The surface that the binder covered on its target, a DUF952 domain-containing protein from Lysobacter, consisted of short helices, a proline-containing loop and part of a strand, with charged side chains among the nonpolar ones. The binder, a 92-residue miniprotein, lay across it with its third and fourth helices. All structures and binding outcomes described here were computed, not measured.

Target sequence: MDNLFRVISAAELALATASGLVPRCPSDERSNCVHLNHRIDVETVANLYFTPDEAPVVLEIRRSDIEEGLAFAPPTEGKPFGQVTLARPNILLTSVVAVHPLDVVQFNSLPTFKFAAGA

Starting binder sequence: MEEERERRFRELIERIERALEDPGASLDEIIELAREAVEAASPEQRSWAYALLSALEHLRERIPKLSPPSARYQLRKLANLFRALARGERPQ

Backbone model:
């Protein structure tokens, strides 16, 4: 059972540190659940939704802490990556087992995120 | 008919790309072009076209909170991703 991941901004990490809870994003609020990602989709999500000024990091979430309430949807015609949702209001910061950096490299003359945490 | 759909898809993507690099272009208009592109997309293209549409809608929500350099960065990133899609490359 592989752990799950979430990209957050440095500002969100600071809020989590102060409160003990990973903050909800607007998408979480609209759907009343927490959105997570498989490891293989992390780099794509970072590049679709974040800017270098936000200094995003990647949270690794202990799967065993959140097994109840997880839902998985495979990629579909309208969604290029698998969907992971958790039917809870928040994730506890204590469930975060690692905070991984995102490297910034130049690609097509733009700073671009690379997720190198691996094998 | 398949050829006509593919030509329309590429034309829409090229218009989106140019509009994303134009500081005077309306993001609402770009989103409407992206919706049309999703409808014109082949099954192989549609998942990524939809992801890019969703990224545009997310950006529209965030722009009031972004600095101008951050907004320009995100617009340029999306233009590069749309360009890759039009060329048949995996957007990265």

Each mutant was made from, and compared with, the best design so far, called the incumbent.

The first mutant combined H58E and Q74F. Binder H58, in helix 3, had packed against target Y49, while Q74, in helix 4, had touched target T51 and hydrogen-bonded to the backbone of target L48. Next to the incumbent, the mutant was predicted to bind far worse. No reliable complex emerged, and the two edits could not be judged separately.

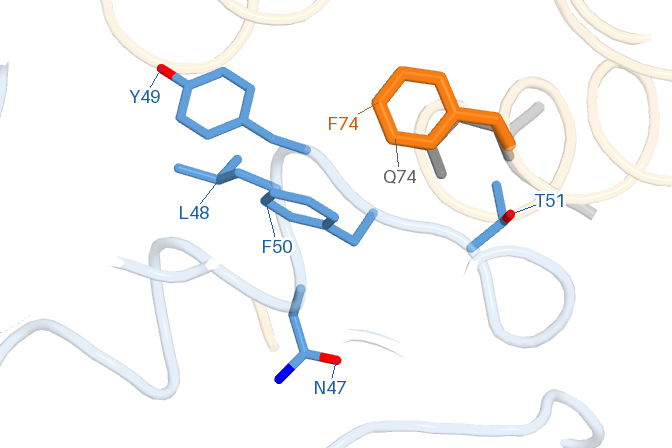
Q74F beside target L48, Y49 and T51, with the old side chain in gray, the new one in orange and target residues in blue. Each close-up shows one of several predicted models, with close polar atoms joined by dashes; the discussion ignores those that don't recur across predictions.

S47T altered a helix 3 serine that packed on target P80 and hydrogen-bonded to the backbone of target T76. The computed verdict was a loss of binding. Threonine kept the proline contact but not the hydrogen bond, and its branched side chain may have fitted poorly against the loop.

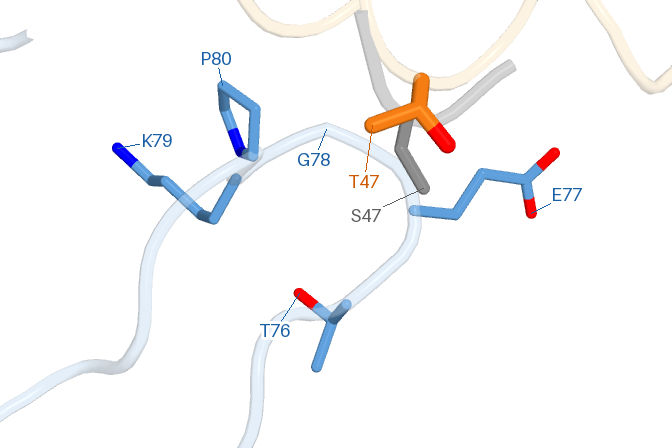
S47T beside the target loop from T76 to P80.

L75R replaced a helix 4 leucine that had no lasting contact with the target. Modelled binding rose above the incumbent's, and the edit was kept. Arginine made no steady contact either, although binder A55 now packed on target L48. Any benefit was presumably indirect.

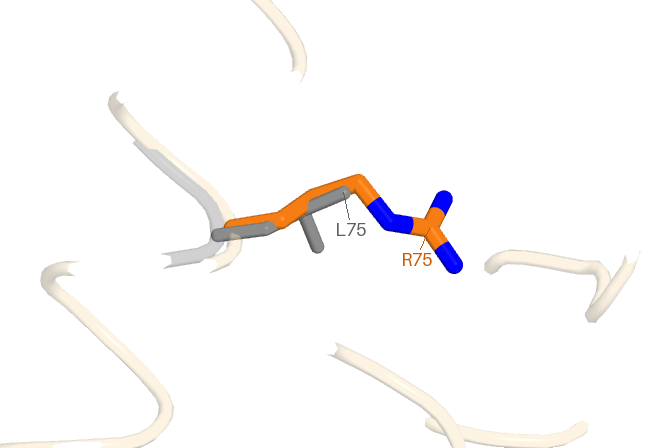
L75R, with no target residue near enough to be drawn.

E61P and R76E came together. Binder E61, in helix 3, had formed a salt bridge with target R30, and R76, in helix 4, had rested on target L110. This variant was predicted to bind much less tightly and had no dependable pose. Proline disrupts helices and cannot form a salt bridge, but the charge reversal at 76 could also have contributed.

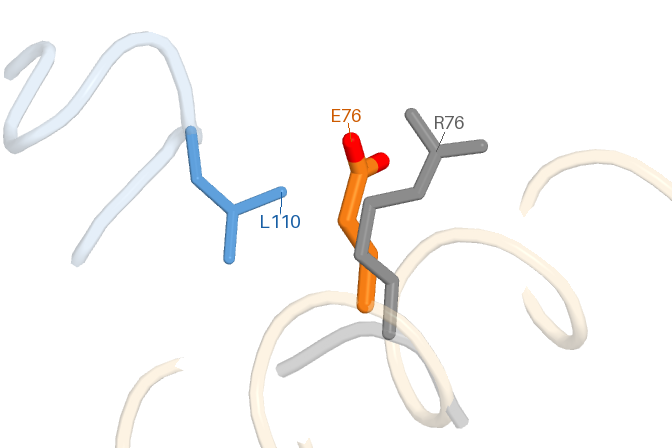
R76E beside target L110.

A51S added a hydroxyl to a helix 3 alanine that packed on target P80. It brought a steep decline in predicted binding, with no convincing placement on the target. A polar group was probably costly to bury at this nonpolar contact.

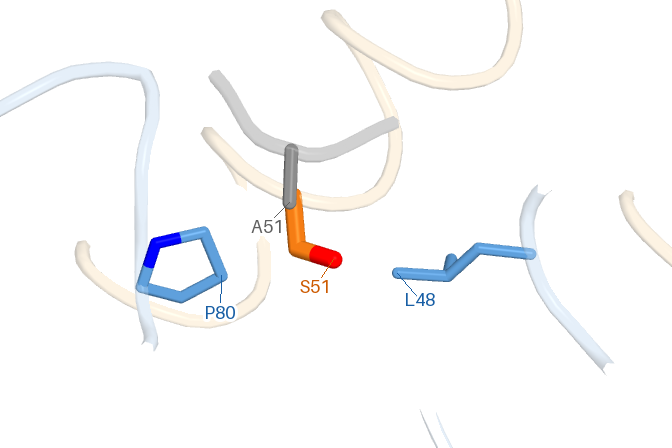
A51S beside target L48 and P80.

R46Y was paired with Y73R. Binder R46, in helix 3, had made a salt bridge with target E77. Y73, in helix 4, had spread over target T51, P52, L110 and P111 and hydrogen-bonded to the P111 backbone. The pair was expected to bind far worse than the incumbent. The new tyrosine touched target G78, and the new arginine only target P111. Losing the salt bridge, the broad ring contact or both could have been responsible.

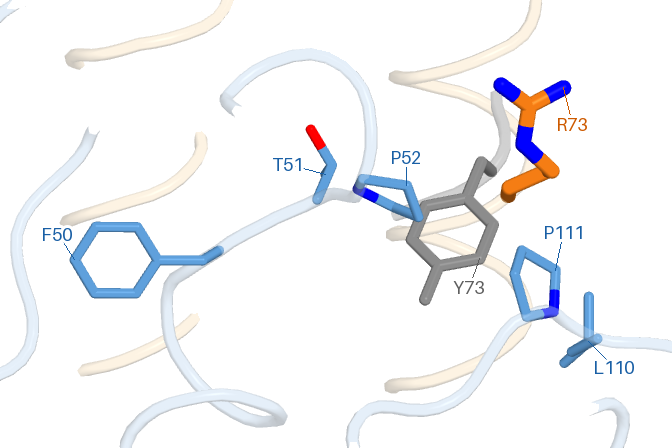
Y73R beside target T51, P52, L110 and P111.

Q74M exchanged the glutamine that touched target T51 and bonded to the backbone of target L48. The prediction was a gain in binding, and the edit joined L75R in the incumbent. Methionine gave up the hydrogen bond but still packed on T51, while binder K77 shifted its bond from the backbone of target N47 to the side chain. A flexible, nonpolar residue apparently suited this site better than an amide.

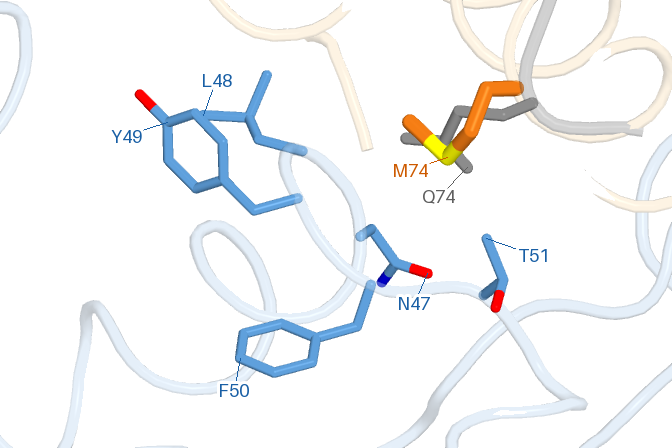
Q74M beside target L48, Y49 and T51.

K77R changed a helix 4 lysine that hydrogen-bonded to target N47 and T112 and packed on target N47 and L110. Computed binding was about equal to the incumbent's, so lysine stayed. Arginine kept the packing without the hydrogen bonds, suggesting that those bonds added little in this setting.

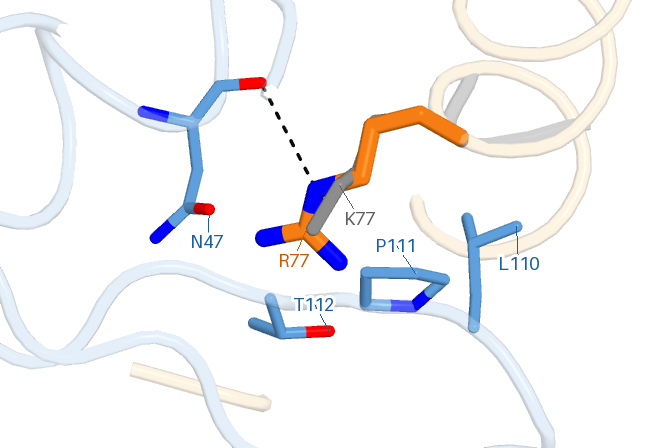
K77R beside target N47, L110 and T112.

A51V enlarged the binder alanine lying on target P80. The variant was predicted to bind about as tightly as the incumbent and was not kept. Valine reached target L48 and F81 as well as P80. Given the serine result, nonpolar character seemed to matter more here than added contact.

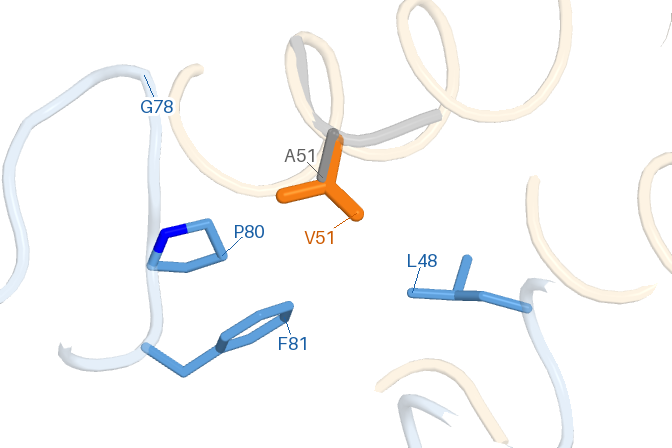
A51V beside target L48, P80 and F81.

W48I and Y73W changed two aromatic residues. Binder W48, in helix 3, had packed on target T44 and P80, and Y73 had covered the patch around target P52 and P111. Introducing both caused a large drop in modelled binding, and no trustworthy pose remained. Isoleucine may have left a gap, or tryptophan may have crowded its site.

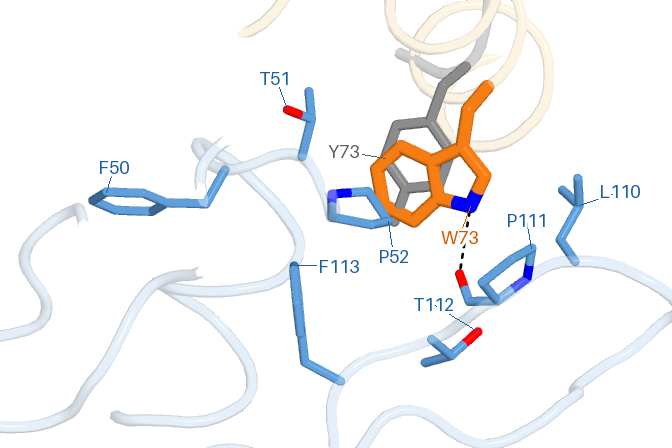
Y73W beside target T51, P52, L110 and P111.

A40V, at a helix 2 position with no stable target contact, was combined with K77R, at the lysine bonded to target N47 and T112. The mutant was predicted to bind as well as the incumbent, which remained in place. Valine made no lasting contact, and arginine again packed on target N47 and L110, much as it had alone.

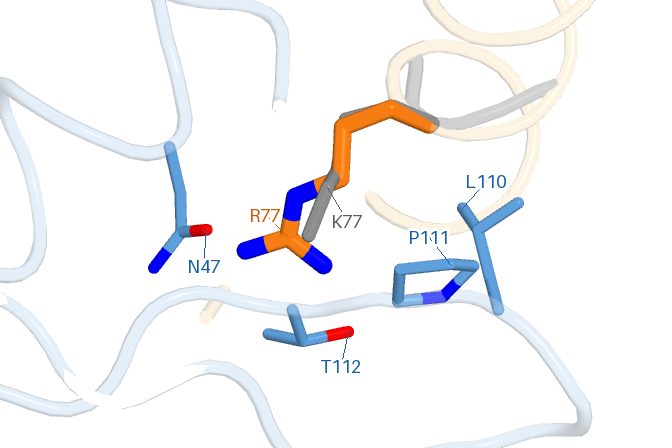
K77R beside target N47, L110, P111 and T112.

S70R lengthened a helix 4 serine that touched target T51 and hydrogen-bonded to target D53. The computed result was a large loss of binding. Arginine formed a salt bridge with D53 but no longer packed on T51. The close fit of a small residue was probably worth more than the charge pair.

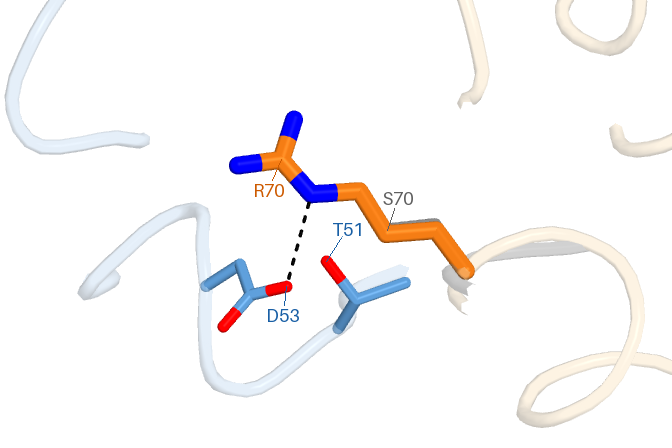
S70R beside target T51 and D53.

S47A was combined with L81K. Binder S47 had packed on target P80 and bonded to the backbone of target T76 and E77, whereas L81, in helix 4, had only grazed target L48. Predicted binding surpassed the incumbent's, and both edits were carried forward. Alanine kept just the P80 contact, and lysine packed on L48, presumably through its hydrocarbon stem. Binder K77 now bonded to the backbone of target N47 and F50, and binder Q92 reached target F107. Neither edit could be credited alone, but the serine's hydrogen bonds appeared dispensable, which pointed to shape as threonine's earlier problem.

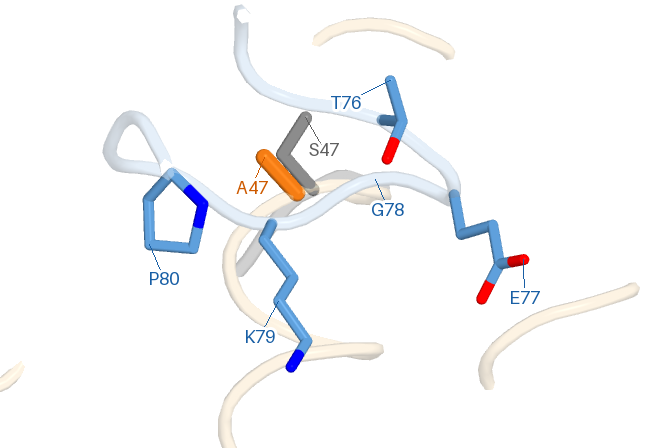
S47A beside target T76, E77 and P80.

K77R was then made in this new background, where the lysine packed on target N47 and bonded to the backbone of target N47 and F50. The variant was expected to bind much less tightly. Arginine preserved those contacts, although binder S70 lost its packing on target T51. The contacts did not explain so large a fall, but the edit's effect evidently depended on the surrounding sequence.

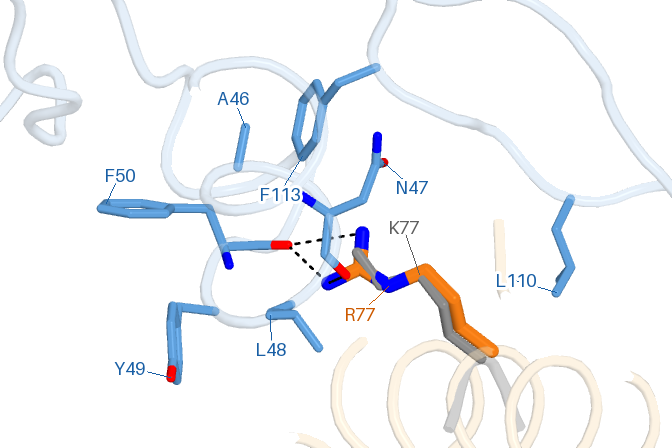
K77R beside target N47, F50 and L110.

H58K replaced the binder histidine resting on target Y49. It produced a sharp decline in predicted binding, and the binder could not be placed with confidence. Since the mutant carrying glutamate here had also fared badly, ring-to-ring packing probably offered something that flexible, charged chains did not.

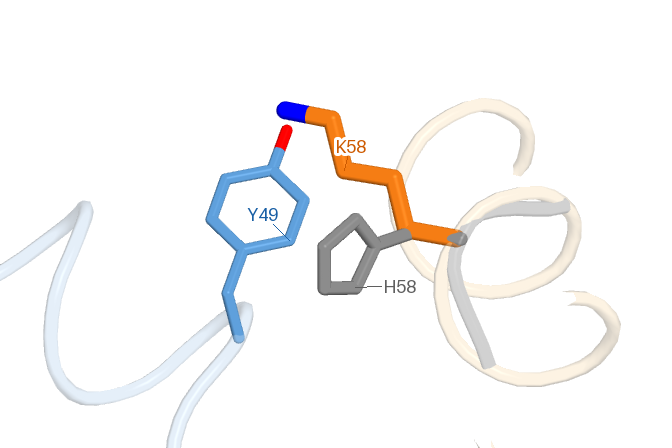
H58K beside target Y49, with the mutant laid onto the incumbent's pose.

Y73A removed the binder ring that covered target T51, P52, L110 and P111. Next to the incumbent, the mutant was modelled as binding worse. Alanine touched only P111, and binder K77 lost its bonds to the target backbone. New contacts elsewhere, including binder A55 on target L48, apparently did not make up for the uncovered patch.

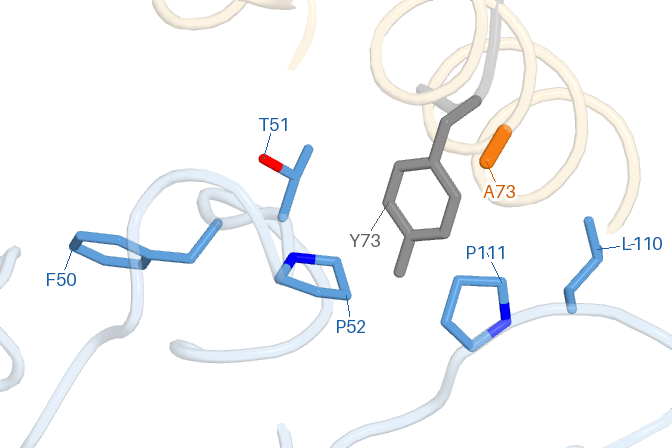
Y73A beside target T51, P52, L110 and P111.

Y50F and A51D altered neighbors in helix 3. Binder Y50 had lain against target E77 and G78, and A51 against target P80. The prediction was a large loss of binding, with no credible pose. Burying aspartate against proline was the likelier cause, given the serine result, although Y50F was never tested alone.

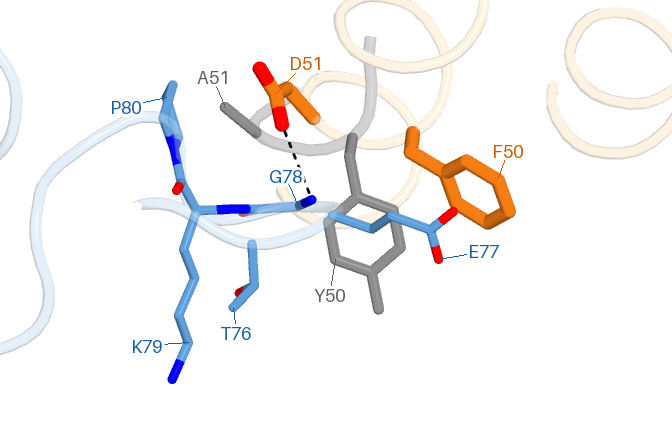
Y50F and A51D beside target E77, G78 and P80.

The best design overall carried S47A, Q74M, L75R and L81K. It had a confidently modelled interface and was predicted to bind far better than the start.

Final binder sequence: MEEERERRFRELIERIERALEDPGASLDEIIELAREAVEAASPEQRAWAYALLSALEHLRERIPKLSPPSARYMRRKLANKFRALARGERPQ

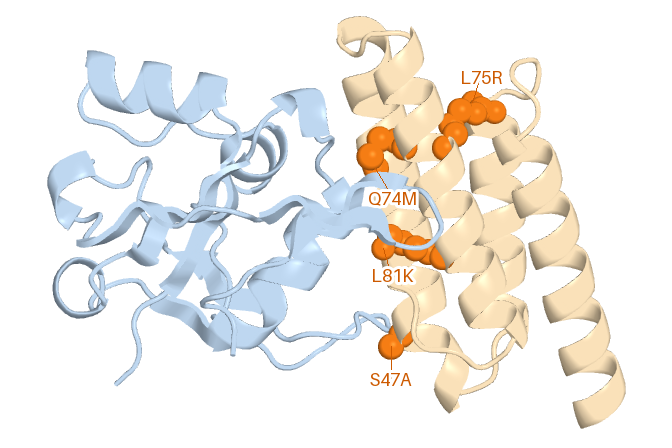
The final complex, with the target in pale blue, the binder in pale orange and side chains that differ from the start as orange spheres.

For this target, the predictions favored close packing along two binder helices. In helix 3, the best design met target P80 with small nonpolar residues at 47 and 51 and tryptophan at 48, and met target Y49 with histidine at 58. It also retained salt bridges from binder E61 and R62 to target R30 and E54, though their individual worth was not isolated. In helix 4, the predictions favored serine at 70 beside target D53, tyrosine at 73 across the target's P52 and P111 patch, methionine at 74 on target Y49 and T51, and lysine at 77 reaching the target backbone. Arginine at 75 seemed to help indirectly, and lysine at 81 was favored together with alanine at 47. The changes to avoid, by the same predictions, were threonine at 47, polar groups at 51, flexible charged chains at 58, a long side chain at 70, loss of the ring at 73 and, once A47 and K81 were present, arginine at 77.